The target was an OmpR/PhoB-type domain-containing protein from a Bacillota bacterium: MAGLVTADSALAGELAPLLGPEVGLVVLDPAAVLSCPAPVHLLVIDSHLIRPARARWLSRACLPRLLLVRRRELDRLPCLGQAIAAGTVDDLLVWPCHQVELRWRVERLLQQGREQRLLCGAVLVDQARQEVWVAGEPIRLTPREFGVLRELARRCDQAVARRELLAAVWGWDEAHASNVVDVTVAGLRRKLASRAGLIQTVRGVGYRLAFPVPNG

The starting design was a minibinder of 64 residues: GKKGVLLFEVLSPSKGKIYYQEKGTDKILLEEIKDVDPKEMFKEIIEFNKNRKKLLKEFEKKLQ

Folding the sequences together gives this model.
Amino acid sequence: MAGLVTADSALAGELAPLLGPEVGLVVLDPAAVLSCPAPVHLLVIDSHLIRPARARWLSRACLPRLLLVRRRELDRLPCLGQAIAAGTVDDLLVWPCHQVELRWRVERLLQQGREQRLLCGAVLVDQARQEVWVAGEPIRLTPREFGVLRELARRCDQAVARRELLAAVWGWDEAHASNVVDVTVAGLRRKLASRAGLIQTVRGVGYRLAFPVPNG
Amino acid sequence: GKKGVLLFEVLSPSKGKIYYQEKGTDKILLEEIKDVDPKEMFKEIIEFNKNRKKLLKEFEKKLQ
């Protein structure tokens, strides 16, 4: 899913049809981008919103960032070159553009975003910063708790065996004691509090991070 | 009809709106989503995107 960061509703109405039905799109008010992570793997940013006071959030998100630049703004915004050179945006697209170019850039960056961040329902795992967000709220985890949650999120809604978690998070082979995984999951569930039910025990196998209930 | 789209806009972790919009016209508010927690907001966004095409067809029929 891509998040379009804009205050210009006309841009959203023009862009959505060109992406087609396969690309999920949500429009994000600039204030909402700062207040919670949306369930997205790519930010598409209206260059009209780029101001020095707001540049910090560009570097804080470990998501690919596609900057949409209107042709008339390209001549007036020399700071765009600075943002690209500084690595605060991942690609730039002059708008309006052909739908093939838009789709190619969006799909490439979406794939990159899926490699950098794991999204399983309301759970978002930032692998680069070792941060976890549940339903837009940051959760502070130990390194072992983070590792377990990451591995569960990699196989969203699928059972992960205790020995796989032991090997991936502790680097131990299957001959070592196995209860450390169970203890770590218990700690993780306590920190999830009312959302502890997202981590399910799969009897005789291990654990699963549940995807939210699908609609009809 | 052919150029209208449905859009989900997130205003805050607990507030969102669903619009119908044709190019060059005012937005038509279809639904306000208020007083939801962030988990419900995530579900609303996902559900909307899964059903966007169906919902658009249904809304366009009502305009006729």
């Amino acid at each position: 899913m891509a998040g379009l960061v804009t205050a210009d509703s006309a841009l959203a109405g023009e862009l959505a049809p060109l992406l087609g039905p396969e690309v999920g799109l949500v429009v994000l008010d600039p204030a909402a981008v700062l207040s919670c992570p949306a369930p997205v793997h790519l930010l598409v940013i209206d260059s009209h919103l780029i101001r020095p006071a707001r540049a910090r959030w560009l570097s804080r998100a470990c998501l690919p960032r596609l900057l949409l630049v209107r042709r008339r703004e390209l001549d007036r915004l020399p700071c765009l070159g600075q943002a690209i050179a500084a690595g605060t945006v991942d690609d730039l697209l002059v708008w309006p553009c052909h739908q093939v170019e838009l789709r190619w850039r969006v799909e490439r960056l979406l794939q990159q975003g899926r490699e950098q961040r794991l999204l399983c329902g309301a759970v978002l795992v930032d692998q680069a910063r070792q941060e976890v967000w549940v339903a837009g709220e940051p959760i502070r985890l130990t390194p072992r708790e983070f590792g377990v949650l990451r591995e569960l999120a990699r196989r969203c809604d699928q059972a992960v065996a205790r020995r796989e978690l032991l090997a991936a998070v502790w680097g131990w082979d299957e001959a070592h004691a196995s209860n450390v995984v169970d203890v770590t999951v218990a700690g993780l569930r306590r920190k999830l509090a009312s959302r502890a039910g997202l981590i399910q025990t799969v009897r005789g196998v291990g654990y699963r991070l549940a995807f939210p209930v699908p609609n009809g | 009809g052919k150029k209208g789209v449905l859009l989900f806009e997130v205003l805050s972790p607990s507030k969102g709106k669903i619009y119908y919009q044709e190019k060059g016209t005012d937005k038509i508010l279809l639904e306000e989503i208020k007083d939801v927690d962030p988990k419900e907001m995530f579900k609303e966004i996902i559900e909307f995107n899964k059903n966007r095409k169906k919902l658009l067809k249904e809304f366009e029929k009502k305009l006729q």

The site centred on the target strand running from Leu25 to Leu28. The binder's first strand paired with it, Phe8 and Val10 making backbone hydrogen bonds to target Val27, and Val10 also to Asp29. Binder Val5 and Leu7 rested on Pro17 and Ala12 of a neighbouring target helix. From the binder's own helix, Phe42 and Ile45 met a largely nonpolar patch that included target Met1, Val26 and the loop from Pro37 to Pro39.

All structures and binding effects described here were computed, not measured.

## Trial 1: V5F+K27Y

With V5F+K27Y present, the binder's hold on the target was predicted to loosen. Binder Val5 had rested on target Pro17, and Lys27, in a binder loop, on target Ser9. Both swaps introduced aromatic rings that may have been too bulky there, but the variant could not be placed reliably, so the cause stayed open. The starting design was retained.

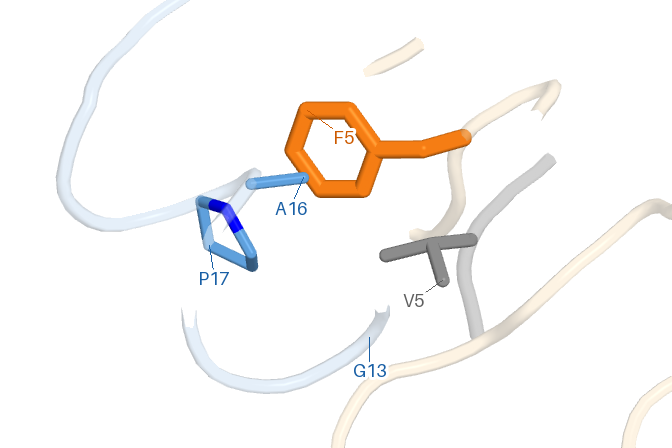
V5F beside target Gly13, Ala16 and Pro17, with the old side chain gray, the new one orange and target residues blue. Only one of the repeated predictions is pictured each time, with dashes for its possible hydrogen bonds; the text counts only contacts that most of the models share.

## Trial 2: E9D+E47Q

As a result of E9D+E47Q, predicted affinity decreased. Glu9, on the binder's pairing strand, had lain against target Val27, while Glu47 in the binder's helix had no lasting partner. Aspartate keeps the negative charge on a shorter chain, perhaps offering less surface to the valine. No dependable complex emerged to check this, and neither swap was kept.

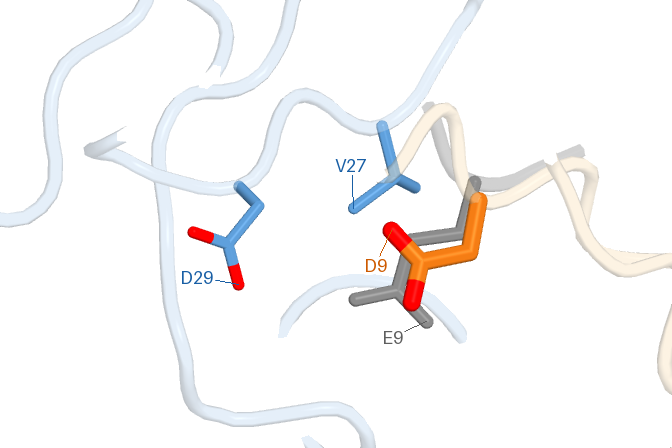
E9D laid onto the earlier pose, near target Val27 and Asp29.

## Trial 3: E9I+R52L

For E9I+R52L, the prediction was greatly reduced binding. Isoleucine might have seemed a natural partner for target Val27, which binder Glu9 had touched. However, the binder's helix also lost Arg52, which had grazed target Gly20, Pro21, Val23 and Leu25. With the variant's position uncertain, neither hydrophobic replacement could be blamed alone, and both were dropped.

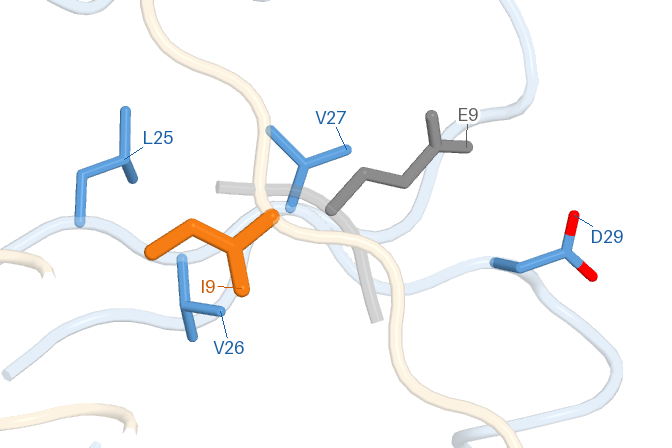
E9I superimposed on the earlier pose, with target Leu25, Val26, Val27 and Asp29.

## Trial 4: P38I+N51S

According to the model, P38I+N51S likely diminished binding by a wide margin. Neither Pro38 nor Asn51, both in the binder's helix, had kept a steady contact with the target, and the variant found no convincing placement. The contacts therefore did not explain the loss, though an effect on the helix itself was possible. The swaps were discarded.

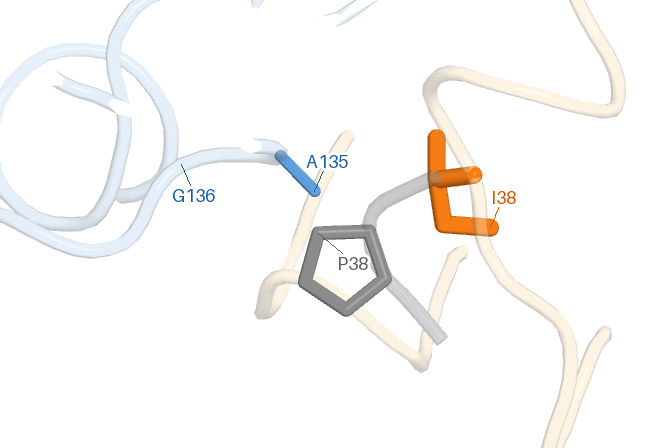
P38I laid onto the earlier pose, near target Ala135 and Gly136.

## Trial 5: E9D+L11A

In the case of E9D+L11A, computed binding suffered badly. Both swaps shortened side chains on the binder's first strand, where Glu9 had met target Val27 and Leu11 had brushed target Asp29 and Ala32. The new contacts could not be established. Aspartate at position 9 had now appeared in two losing variants, though never alone, and the starting design still stood.

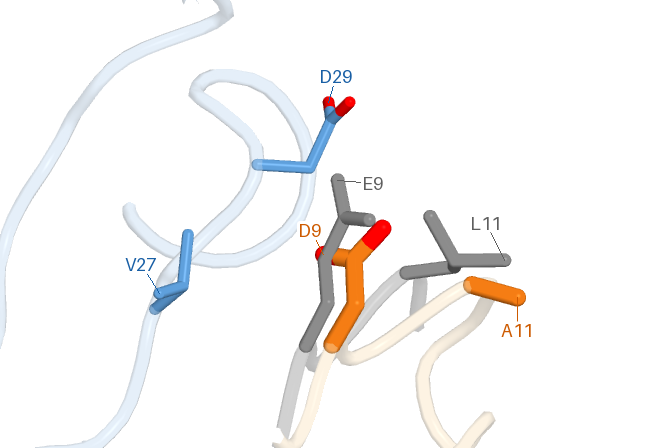
E9D+L11A overlaid on the earlier pose, with target Val27 and Asp29.

## Trial 6: G1S+K39E

Predicted binding after G1S+K39E was better than that of the starting design. In the binder's helix, Lys39 had only skimmed target Leu198, whereas Glu39 lay against target Ala135 and formed a salt bridge with Arg195. Binder position 1 had no steady contact before or after, so the new charge pair was the likelier source of the gain, although it was not tested separately. Both swaps were carried forward in the best design so far.

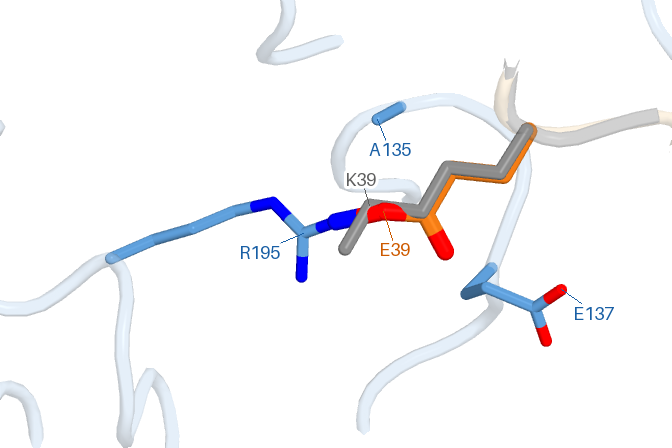
K39E with target Ala135, Glu137 and Arg195, the old binder laid onto the new pose.

## Trial 7: V10I

Once V10I was present, the binder's grip was expected to weaken. Binder Val10 had made backbone hydrogen bonds with target Val27 and Asp29 while fitting against Leu28 and Ala32. Isoleucine adds just one methylene group, yet the variant had no trustworthy bound position. This suggested that the smaller side chain suited the spot better, and valine stayed.

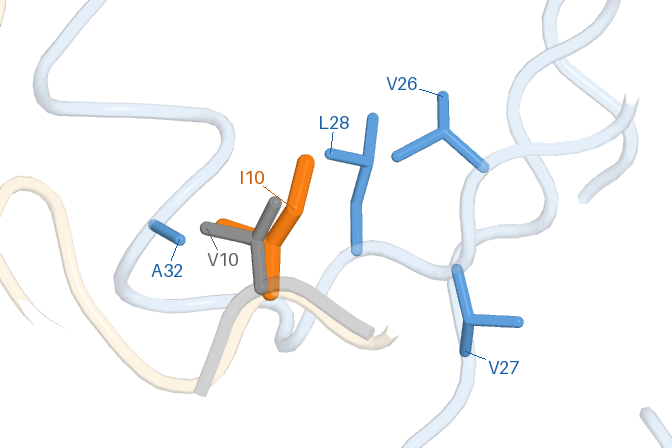
V10I laid onto the earlier pose, among target Val26, Val27, Leu28 and Ala32.

## Trial 8: P13S+K27Y

Following P13S+K27Y, modelled affinity fell sharply. Both residues sat in binder loops, Pro13 against target Ser35 and Lys27 against target Ser9. Losing proline may have made its loop more flexible, and K27Y had already figured in one loss. Without a reliable complex or a single swap, these possibilities could not be separated, and the pair was rejected.

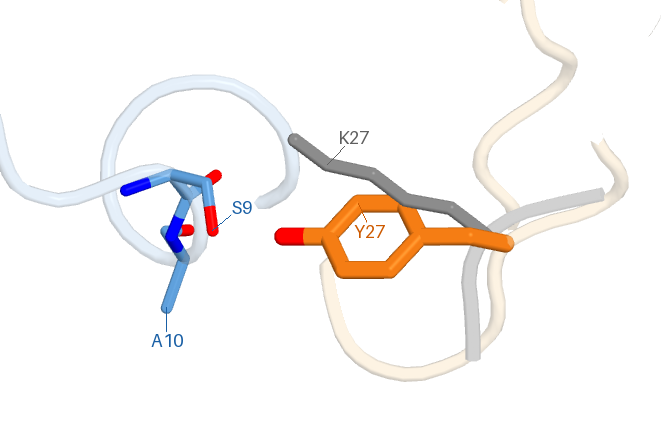
K27Y superimposed on the earlier pose, beside target Ser9 and Ala10.

## Trial 9: V10I+K53E

The prediction for V10I+K53E was reduced binding. This time binder Ile10 could be placed: it kept the backbone bonds and touched target Val26 and Leu28, but no longer Ala32. In the binder's helix, position 53 met target Pro21 with either charge, Ile45 lost target Val26, and Arg52 moved its hydrogen bond from the backbone of target Pro21 to that of Leu25. Together with trial 7, this pointed to a poorer fit for isoleucine even with the strands paired. Neither swap was adopted.

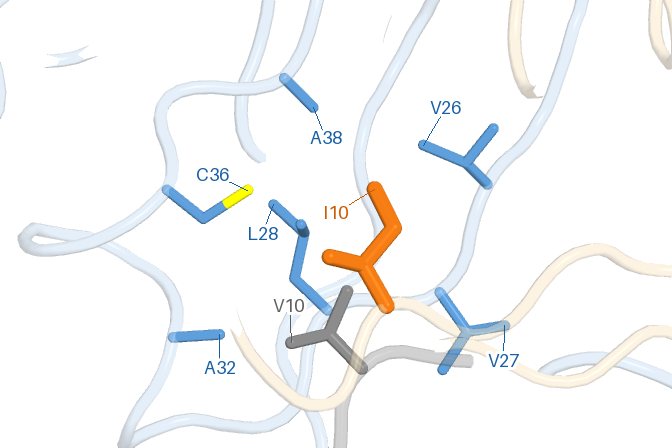
V10I among target Val26, Val27, Leu28, Ala32, Cys36 and Ala38.

## Trial 10: F42Y

From what the model showed, F42Y likely had little effect on binding. Phe42, in the binder's helix, had covered target Pro37, Pro39, Ala122 and Ala135, while Tyr42 lay on Ala38, Pro39 and Gly121. Binder Arg52 also lost its hydrogen bond to target Pro21. The patch apparently tolerated the added hydroxyl without rewarding it, and the swap was not kept.

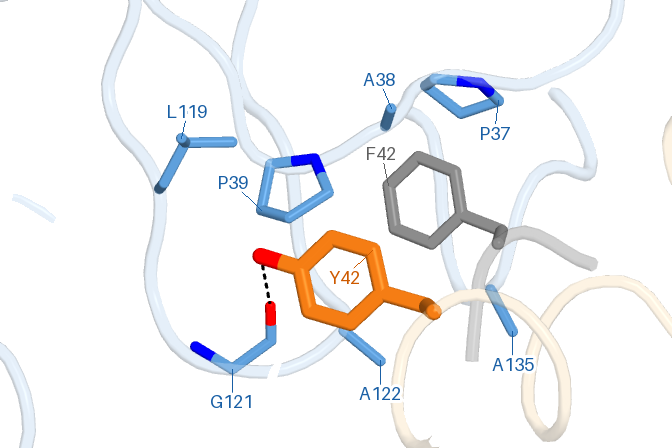
F42Y near target Pro37, Ala38, Pro39, Gly121, Ala122 and Ala135.

## Trial 11: E9R

As for E9R, predicted binding improved greatly. Binder Arg9 preserved the contact with target Val27, formed a salt bridge with Asp29, and reached Ala7, hydrogen bonding to its backbone. Arginine probably suited the position because it combined a long nonpolar stem with a positive tip, which glutamate, aspartate and isoleucine could not do.

Elsewhere, binder Asp26 gained target Ala10, and binder Glu39 met target Glu137 while losing its bridge to Arg195. The gain came despite that and other lost contacts, and E9R joined the best design so far.

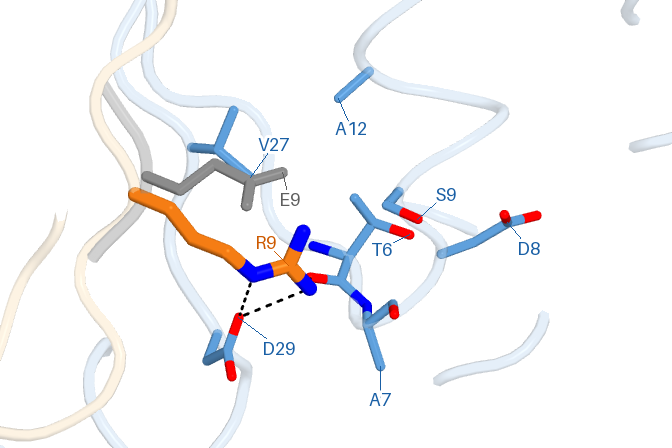
E9R with target Thr6, Ala7, Asp8, Val27 and Asp29.

## Trial 12: R9E+F42M

Computed binding after R9E+F42M was far worse than that of the best design so far. Binder Glu9 kept only target Val27, giving up Asp29 and Ala7. Met42 still touched target Pro37 and Pro39, but exchanged the ring's other partners for Gly121 and Phe211. The binder shifted, and its Gln21 lost a hydrogen bond to target Ser9. Undoing the arginine could plausibly account for the drop, leaving methionine's share unknown. Both swaps were set aside.

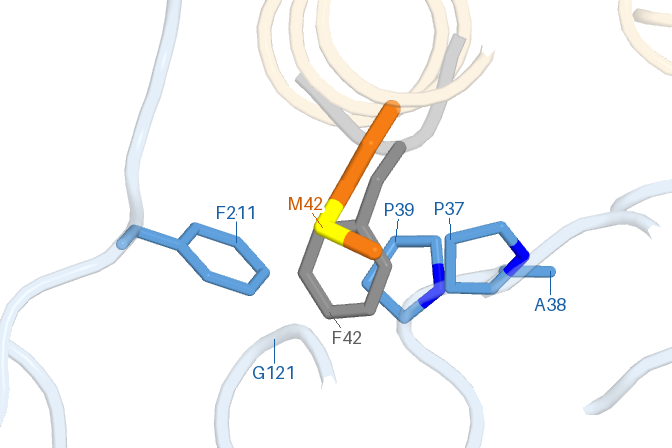
F42M with target Pro37, Ala38, Pro39, Gly121 and Phe211, the old binder laid onto the new pose.

## Trial 13: D26E+K43A

With D26E+K43A in place, the binder's hold was predicted to stay about the same. Asp26, in a binder loop, had touched target Ala10, and Lys43, in the helix, had only just reached target Asn215. Neither replacement kept a steady contact, while binder Lys53 gained one with target Pro21. The lost contacts seemed dispensable, but the swaps brought no advantage and were not retained.

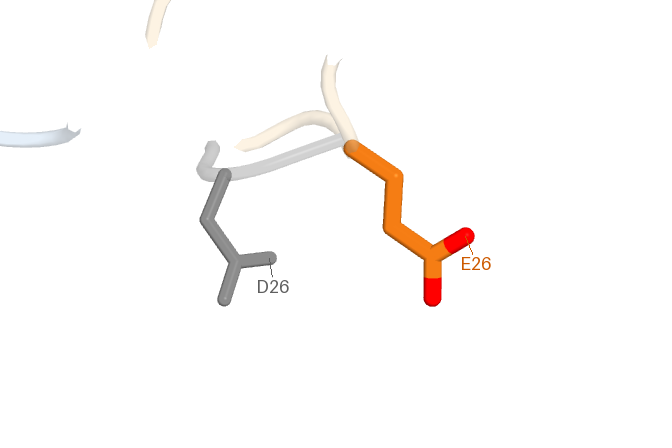
D26E with the old binder laid onto the new pose and no target residue near enough to draw.

## Trial 14: F8V+Y19F

As a result of F8V+Y19F, expected affinity declined. Binder Val8 kept the contact with target Val26 and the backbone bond to Val27. On the binder's second strand, Phe19 lost tyrosine's faint contacts with target Ala12 and Val27. Binder Glu39 regained its bridge to target Arg195, so the contacts gave no clear explanation. Removing a ring and a hydroxyl may have disturbed the binder's own packing, and both swaps were dropped.

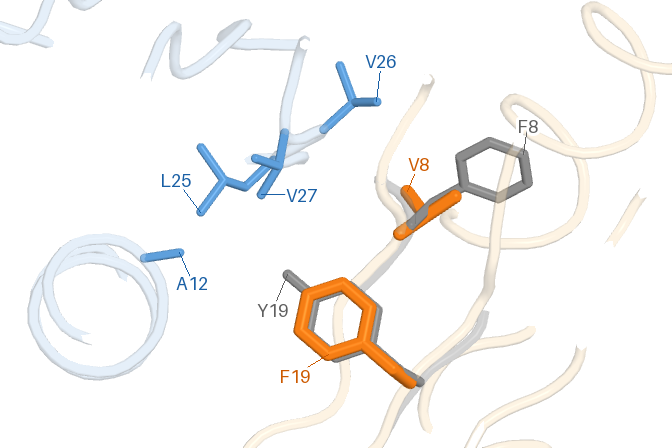
F8V+Y19F with target Ala12, Leu25, Val26 and Val27.

## Trial 15: L11S+F42N

For L11S+F42N, the predicted result was enhanced binding. Binder Phe42 had spread across the target's Pro37 to Pro39 loop and neighbours including Leu119, Leu124 and Ala135. Asn42 covered less, keeping Ala38 and Pro39, but hydrogen bonded to the backbone of Pro37. Binder Ser11, like the leucine before it, only skimmed the target around Asp29 and Ala32.

Binder Asn49 also gained contact with target Gly24 and a hydrogen bond to the Leu25 backbone, and binder Glu39 no longer sat close to the like-charged target Glu137. A small amide may have let the helix seat better, although neither swap was isolated. Both entered the best design so far.

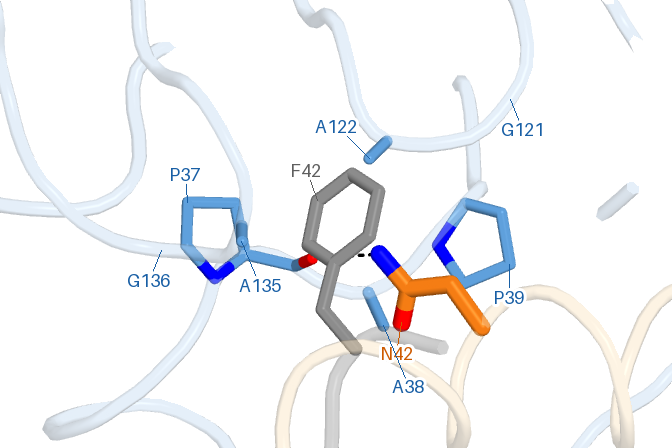
F42N beside target Pro37, Ala38, Pro39, Gly121, Ala122 and Ala135.

## Trial 16: V5N+N42I

By the model's account, V5N+N42I likely weakened binding severely. Binder Val5 had rested on target Pro17, a nonpolar ring that offers little to asparagine. At binder position 42, an isoleucine side chain could not donate the hydrogen bond to target Pro37. Either mismatch might have mattered, but no credible complex was obtained, and neither swap was kept.

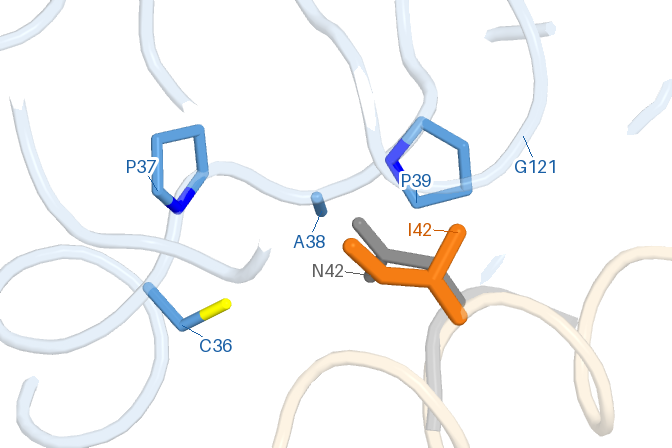
N42I laid onto the earlier pose, near target Cys36, Pro37, Ala38, Pro39 and Gly121.

## The resulting design

The best design overall carried G1S+E9R+L11S+K39E+F42N and was predicted to bind far better than the start, with a confidently modelled interface.

Its sequence was: SKKGVLLFRVSSPSKGKIYYQEKGTDKILLEEIKDVDPEEMNKEIIEFNKNRKKLLKEFEKKLQ

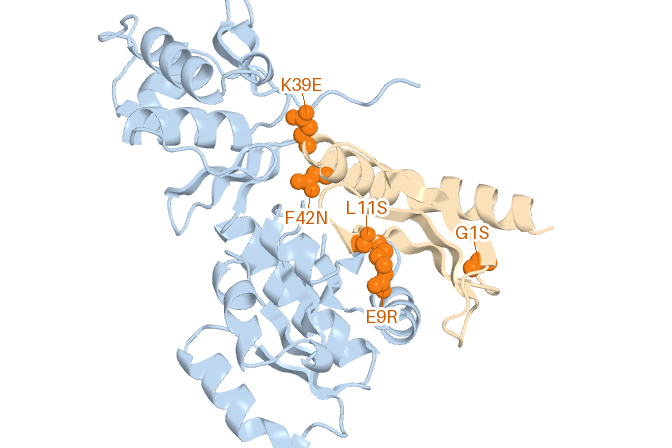
The whole final complex, with the target pale blue, the binder pale orange and side chains that differ from the start as orange spheres.

The predictions favored a binder strand paired with target Val27 and Asp29 through the backbone of positions 8 and 10. The clearest side-chain preference was for arginine at position 9, lying on target Val27 and bridging to Asp29; in the final complex it also bonded to the backbone of target Thr6. Valine was preferred to isoleucine at position 10. Around this core, nonpolar binder Val5, Leu7 and Pro13 met target Pro17, Ala12 and Ser35, and binder Gln21 hydrogen bonded to target Ser9.

Along the binder's helix, the predictions favored glutamate at 39 facing target Arg195 and asparagine at 42 facing the Pro37 backbone, though each arrived with a second swap. Binder Ile45 and Ile46 supplied hydrophobic cover around target Pro39, and Asn49 bonded to the backbone of target Leu25; these three were never varied.

The predictions argued against an acidic residue at binder position 9 and extra bulk at 10. On the weaker evidence of paired swaps, they also discouraged tyrosine at 27 and replacing the binder's Val5, Phe8, Pro13 or Pro38.